# A minibinder against an IrrE N-terminal-like domain

The target, an IrrE N-terminal-like domain-containing protein from Spirochaetota: MSNSHCIALPMSREEIYKITKEMRTALRLENKMKFPVIDFFEKTLFNLIDNYNFIIKSEAEMGIKEGETFPEQKLITIREDVYINACNNEGRARMTIAHEIGHLFLHTNNNLSFARSDNNCYKRYLDPEWQAKVFAGELLIPKDLIIGLSPMDIMNNCGVSYEAAKLHHDIIKKINP

The starting binder, 65 residues long: MSFLDWMDGITPEEDEESRQALLDLVERLYRYQQGPDAEIIRQLFGPMTPAERQRRLERADRGDV

Co-folded model of the target and the binder:
């Protein structure tokens, strides 16, 4: 189950950053702003994860779901319009694919139990959807390379949504006032 | 086929080094999911009730992500 309704093992933004930095380093992308998310999704993952596959599905099949990951099957499904938009360099669609890749890497065991608890508030570092969102941002936006760039520069150079660019810009500015 | 065949200028040695580095990362992430931290989380949070599991599956099917 690759969604926000499960509890994942704890992962902070810093721990997720270390993972994505290691990935970029291994891919020889330390000094590249734009992550090749379509090539990674279509080619690299087939050589990295046994039995990995992806399926492009129609809007009729997926409805409002843009993507979905089934970790036990090593399967990612992407809605056709999202896939086409990502291939055409649309930043939000690229983030959606990176989000699903995050589930594939971070949530390989989605059988973790949820708390029976009087407290319905779970910390974000246990939330798989937050973890996947952070993974997508940290993978596509290399924080070491964006210091001093405007949100618009980040959006354009990294090929991400303005919302993601603004968030990462504000995080870096807070650290480096 | 090479692991990074979508990139220009990658030597066979660099390609294999990159593949091994990512395989090592994937294995470490898998071991984290199966290791003592996973068991600790299960013990701290306890088993999910059947009703709560069903509610979470229904939310997932609706795409409430």
């Amino acid at each position: 189950m690759s969604n926000s309704h499960c509890i994942a093992l704890p992962m902070s933004r810093e721990e997720i950053y270390k993972i994505t930095k290691e990935m970029r380093t291994a891919l020889r992308l330390e000094n590249k702003m734009k992550f090749p998310v379509i090539d990674f999704f279509e080619k690299t993952l087939f050589n990295l994860i046994d039995n990995y596959n992806f399926i492009i599905k129609s809007e009729a099949e997926m409805g409002i779901k843009e993507g979905e990951t089934f970790p036990e099957q090593k399967l990612i499904t992407i809605r056709e319009d999202v896939y086409i938009n990502a291939c055409n360099n649309e930043g939000r669609a690229r983030m959606t694919i990176a989000h699903e890749i995050g589930h594939l890497f971070l949530h390989t065991n989605n059988n973790l139990s949820f708390a029976r608890s009087d407290n319905n508030c779970y910390k974000r570092y246990l939330d798989p959807e937050w973890q996947a969102k952070v993974f997508a941002g940290e993978l596509l936006i290399p924080k070491d390379l964006i210091i001093g760039l405007s949100p618009m520069d980040i959006m354009n150079n990294c090929g991400v949504s303005y919302e993601a660019a603004k968030l990462h810009h504000d995080i870096i500015k807070k650290i480096n006032p | 086929m090479s692991f990074l065949d979508w990139m220009d200028g990658i030597t066979p040695e660099e390609d294999e080094e990159s593949r091994q580095a990512l395989l090592d990362l994937v294995e470490r992430l898998y071991r984290y999911q199966q290791g003592p931290d996973a068991e600790i989380i299960r013990q701290l949070f306890g088993p999910m009730t059947p009703a709560e599991r069903q509610r979470r599956l229904e939310r997932a099917d609706r795409g409430d992500v």

The binder's first helix began across a hydrophobic patch formed by target I19, M23, L27, L48 and F105, bordered by the charged E22 and R28. Its N-terminal loop lay near target T44, and its later helices reached toward target F114 and Y122. All the structures and outcomes we will discuss came from computation, and no binding was measured.

## The first helix and the C-terminal helix

We began with E14Q/Y30F. Binder E14 lay against target R28, hydrogen-bonding to it through the backbone, while Y30 grazed target T108. Predicted binding was unchanged, so the starting design stayed. The pose shifted, but Q14 kept both interactions and F30 settled against target T108. Apparently neither the charge nor the hydroxyl was essential.

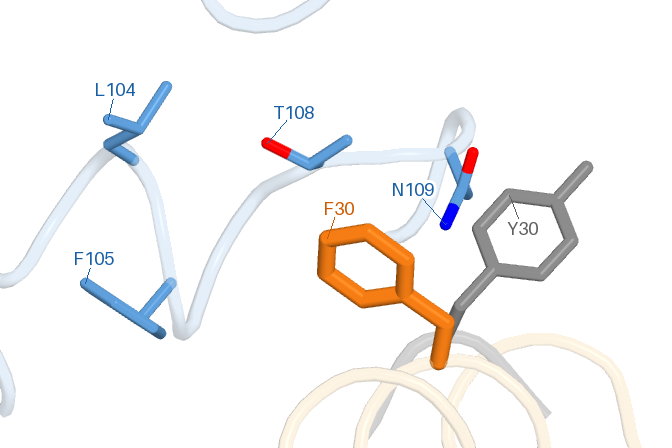
Y30F near target F105, T108 and N109, with the old side chain gray, the new one orange and target residues blue. Dashes in these pictures mark polar contacts in a single prediction; the text goes by what most predictions agree on, which may be fewer bonds.

Next came E14D/P47W/V65H. Besides E14's contact with target R28, binder P47 brushed target S113, F114 and R116, and V65 had no steady partner. This candidate was predicted to bind far worse. It could not be placed reliably on the target, so we cannot tell whether the shorter acid, the bulky tryptophan or the histidine was responsible.

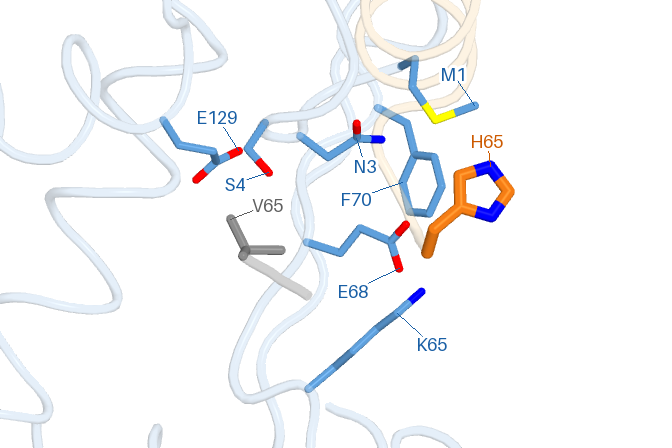
V65H, laid onto the earlier pose, near target K65, E68, F70 and E129.

In L23S/L25Y/A60L, binder L23 had touched target L48, L25 had touched target I19, E22 and M23, and A60 had no lasting contact. Predicted binding was greatly reduced, again without a dependable pose. Replacing both leucines may have spoiled the helix's hydrophobic face, although no mutation was isolated.

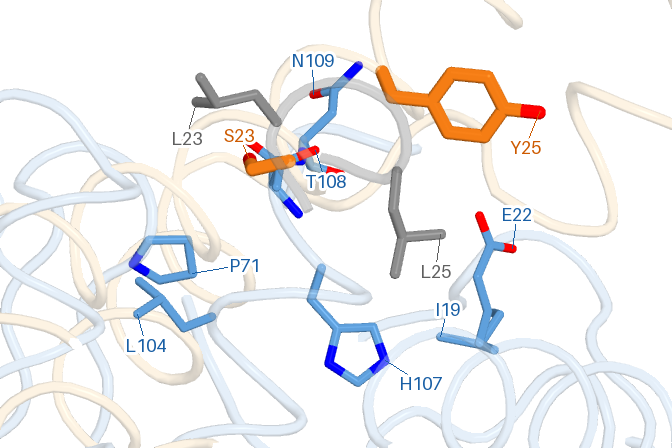
L25Y and L23S, laid onto the earlier pose, with target I19, E22, L104 and T108.

R56E reversed a charge in the third helix, where the arginine had rested against target F114 and Y122. The candidate was predicted to bind far better and became the best design so far. The pose shifted, bringing binder F45 to target E15 and K18, and binder P36 to target L9. Binder E56 itself sat beside target E14, an unfavorable pairing of like charges, so the gain probably came from the rearrangement.

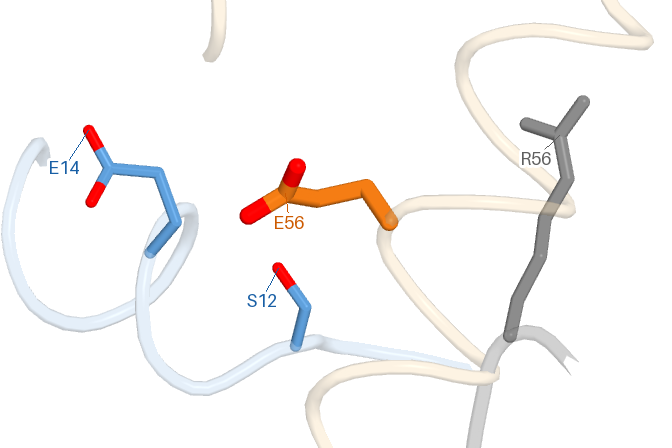
R56E beside target S12 and E14, with the old binder laid onto the new pose.

## Around target R28 and the ends of the first helix

On that background, E14L replaced the binder glutamate lying against target R28. Predicted binding fell sharply. The pose moved, L14 only skimmed target L27, T44 and N47, and binder F3 lost target T44 and N47. The lost hydrogen bond had used the backbone, so the side chain's role may be indirect. Since glutamine was tolerated, a long polar residue seems to suit this spot.

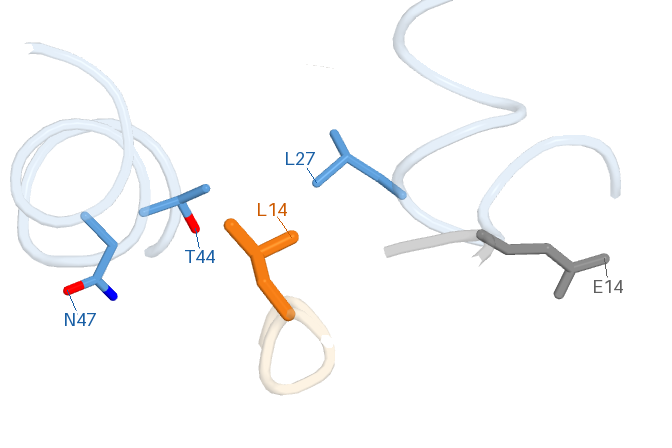
E14L near target L27, T44 and N47, with the old binder laid onto the new pose.

Then came M7L/L23Q/Q34N. Binder M7 had touched target R28, L23 had touched target L48, and Q34 had just reached target N110. This candidate was predicted to bind worse. L7 and Q23 kept their partners, and N34 grazed target T108 and N109, but the pose shifted and binder Y32, P36 and F45 lost target M11, L9 and E15, respectively. A polar glutamine may suit target L48 poorly, though the blame cannot be assigned.

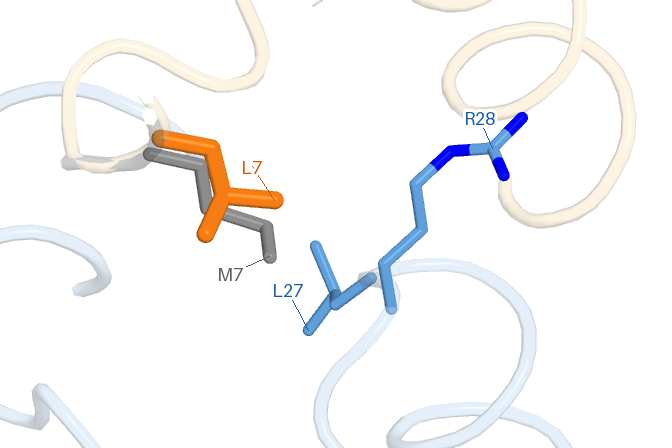
M7L beside target L27 and R28.

In E16Q/Q34N/A60D, binder E16 had no steady partner, Q34 grazed target N110, and A60 lay against target S12 and W130. Predicted binding was reduced. Q16 stayed free, N34 hydrogen-bonded to target N110, and D60 formed a salt bridge with target R124. Yet the pose shifted, with the same losses at binder Y32, P36 and F45, which perhaps outweighed the new bonds. Both candidates shared Q34N, making it a suspect, though it was never tried alone.

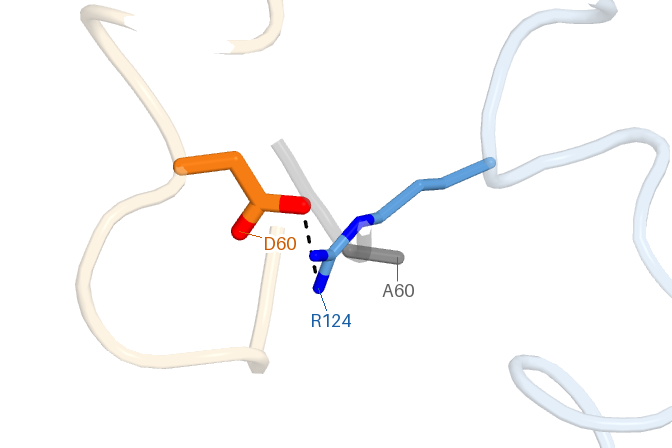
A60D with target R124, the old binder laid onto the new pose.

E17M changed the binder glutamate that formed a salt bridge with target R28. The result was predicted to bind far worse. M17 found no steady partner, and binder V26 lost target L48. Methionine cannot balance arginine's charge, so this single mutation suggests that the salt bridge was an important anchor.

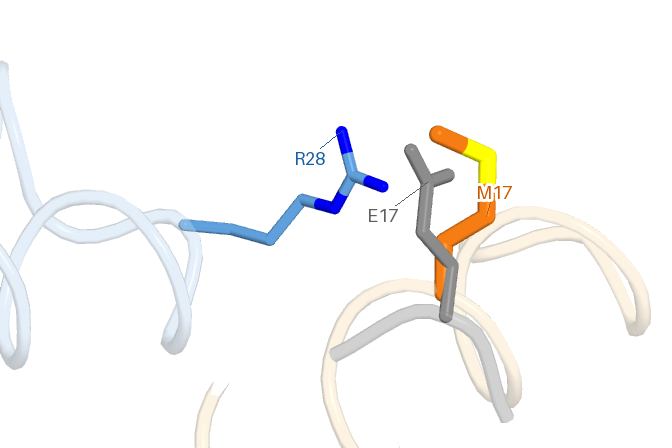
E17M and target R28.

## The edges of the site

A21R/G63D altered a binder alanine that brushed target A26 and a glycine with no steady contact. Predicted binding improved, and both mutations were carried forward. R21 lay against target A26, while D63 remained free. Elsewhere, binder F3 gained target L27, W6 gained target L29, and Q54 hydrogen-bonded to target Y125, although binder E14 lost its backbone bond. Arginine's long side chain may cover this edge more fully, but the credit belongs to the pair.

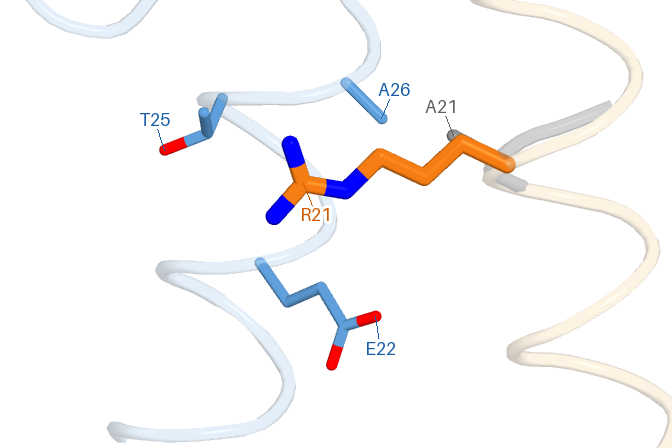
A21R beside target E22, T25 and A26.

R42E reversed a charge in the second helix, at a residue that by now had no steady target contact. Predicted binding stayed about the same, and the mutation was set aside. E42 also found no partner, which probably explains why its charge mattered little.

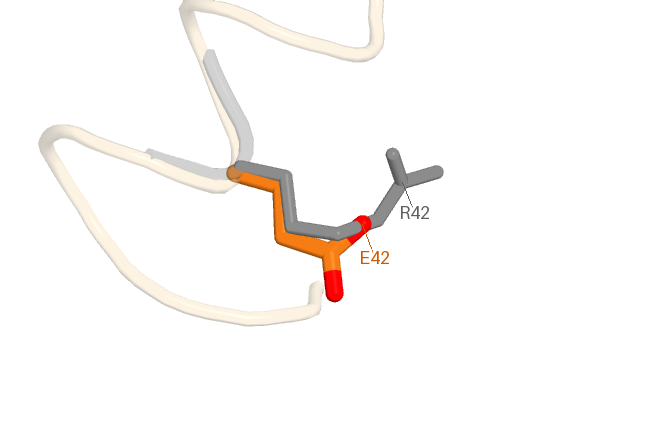
R42E, with no target residue close enough to be drawn.

We then had M1K/S18K/L25F. Binder M1 grazed target N47, S18 hydrogen-bonded to target R28 and the backbone of A26, and L25 touched target E22. This candidate was predicted to bind worse. K1 made no steady contact, and F25 reached target I19, E22 and M23. K18 lost serine's hydrogen bonds and put a positive charge beside target R28, whose salt bridge switched from binder E17 to E14. Repulsion there is a plausible cause, though untested on its own.

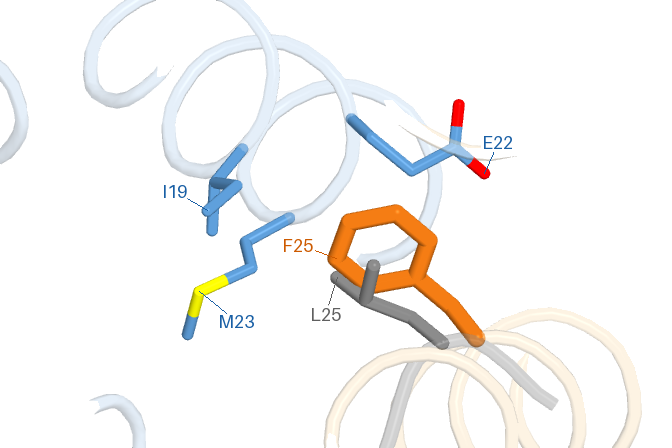
L25F against target I19, E22 and M23.

## The N-terminal loop and the polar contacts of the helices

D5P/R42E/E56R came next. Binder D5 had a salt bridge with target K43, R42 was free, and E56 touched target E14. The combination was predicted to bind better and became the best design so far. P5 nestled against target D39 and K43, while binder W6 gained target F40 and a hydrogen bond to the backbone of target L27. Proline may have stiffened the loop in a useful shape. E42 stayed free, and R56 traded one like-charge neighbor for another, target K18. No mutation can be credited alone, but the rearranged interface evidently survived without glutamate at 56.

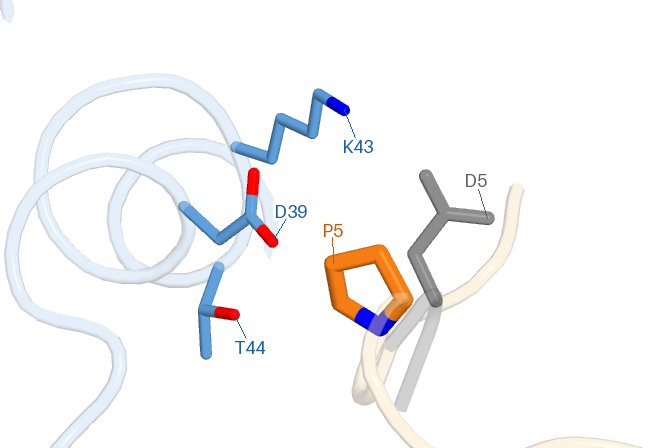
D5P near target D39, K43 and T44.

R53Q replaced a binder arginine that formed a salt bridge with target E15 and a hydrogen bond to the backbone of target P10. Predicted binding was unchanged, so arginine stayed. Q53 hydrogen-bonded to target E15, suggesting that a neutral polar residue could serve here.

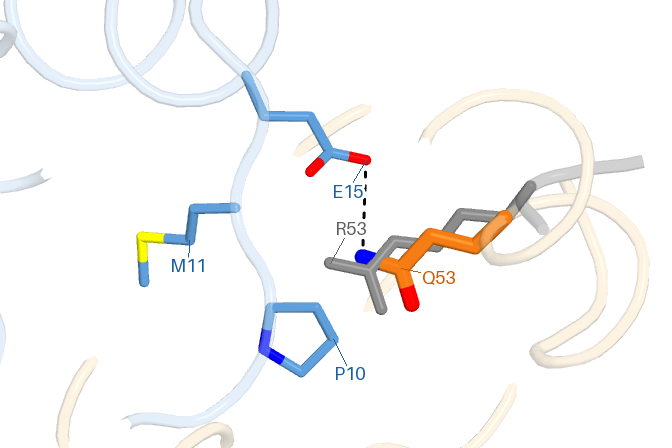
R53Q with target P10, M11 and E15.

L4F enlarged a binder leucine that touched target L27 and R28. Predicted binding was reduced. F4 kept target L27 but lost R28, and farther away binder Q33 lost a hydrogen bond to target T108. The rigid ring probably fitted this spot less well than leucine.

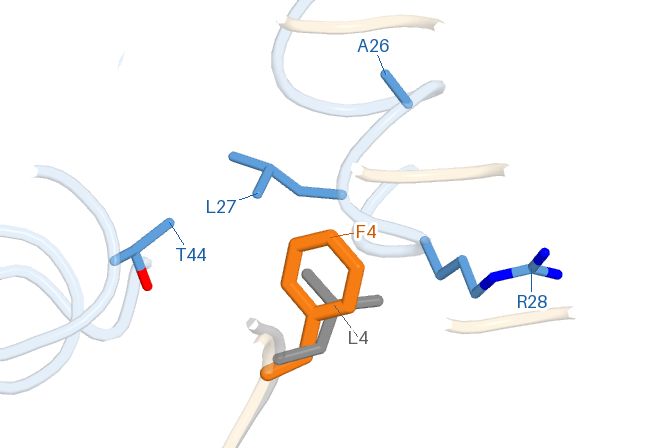
L4F near target A26, L27, R28 and T44.

In Q33S/E58V, binder Q33 had hydrogen-bonded to the backbone of target F105, L106 and T108, while E58 had a salt bridge with target K123 and a hydrogen bond to target Y125. Predicted binding held about level, and neither mutation was kept. S33 only brushed target L9 and T108, and V58 grazed target Y125. The contacts do not explain why these losses cost so little.

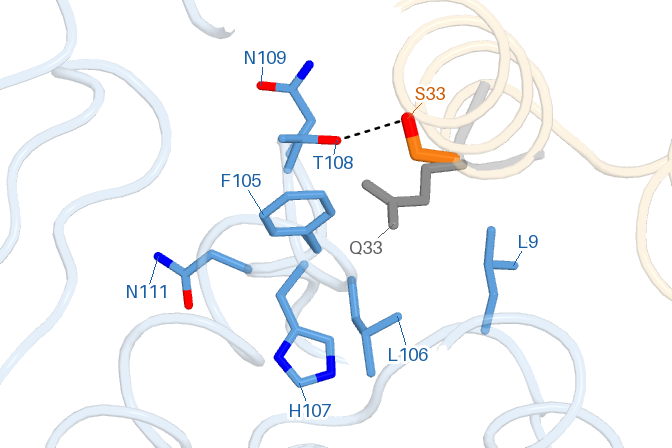
Q33S near target F105, L106, H107 and T108.

## What the target wants

The best design overall carried D5P/A21R/R42E/G63D, with position 56 back at arginine, and was predicted to bind far better than the start: MSFLPWMDGITPEEDEESRQRLLDLVERLYRYQQGPDAEIIEQLFGPMTPAERQRRLERADRDDV

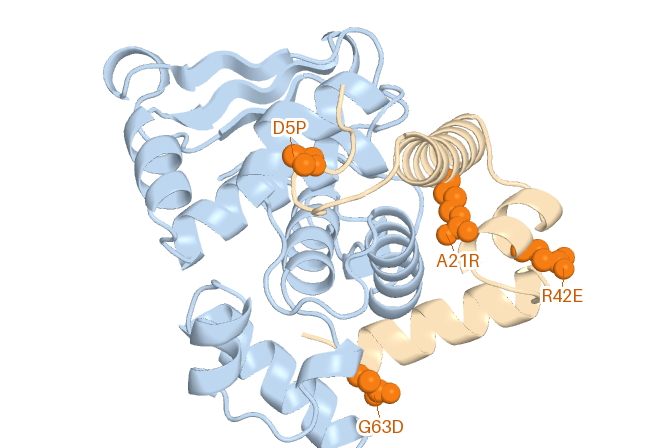
The final complex, with the target pale blue, the binder pale orange and side chains that differ from the start as orange spheres.

The predictions favor a hydrophobic first-helix face, with binder L22, L23, L25, V26 and L29 covering target I19, M23, L27, L48 and F105. Beside it, they favor a close-fitting loop of binder F3, L4, P5 and W6, with leucine preferred over phenylalanine at 4. Binder Y32, P36 and F45 extend the interface over target L9, M11 and E15, though they were never mutated.

Around target R28, the predictions favor an acid at binder position 17, a long polar residue at 14 and, less certainly, a small hydrogen-bonding one at 18. Binder position 42 appears permissive, as do 33, 53 and 58 despite their polar bonds. The clearest thing to avoid is a hydrophobic replacement at binder 14 or 17. More tentatively, avoid a positive charge at 18, a polar residue at 23, an aromatic at 25 and asparagine at 34.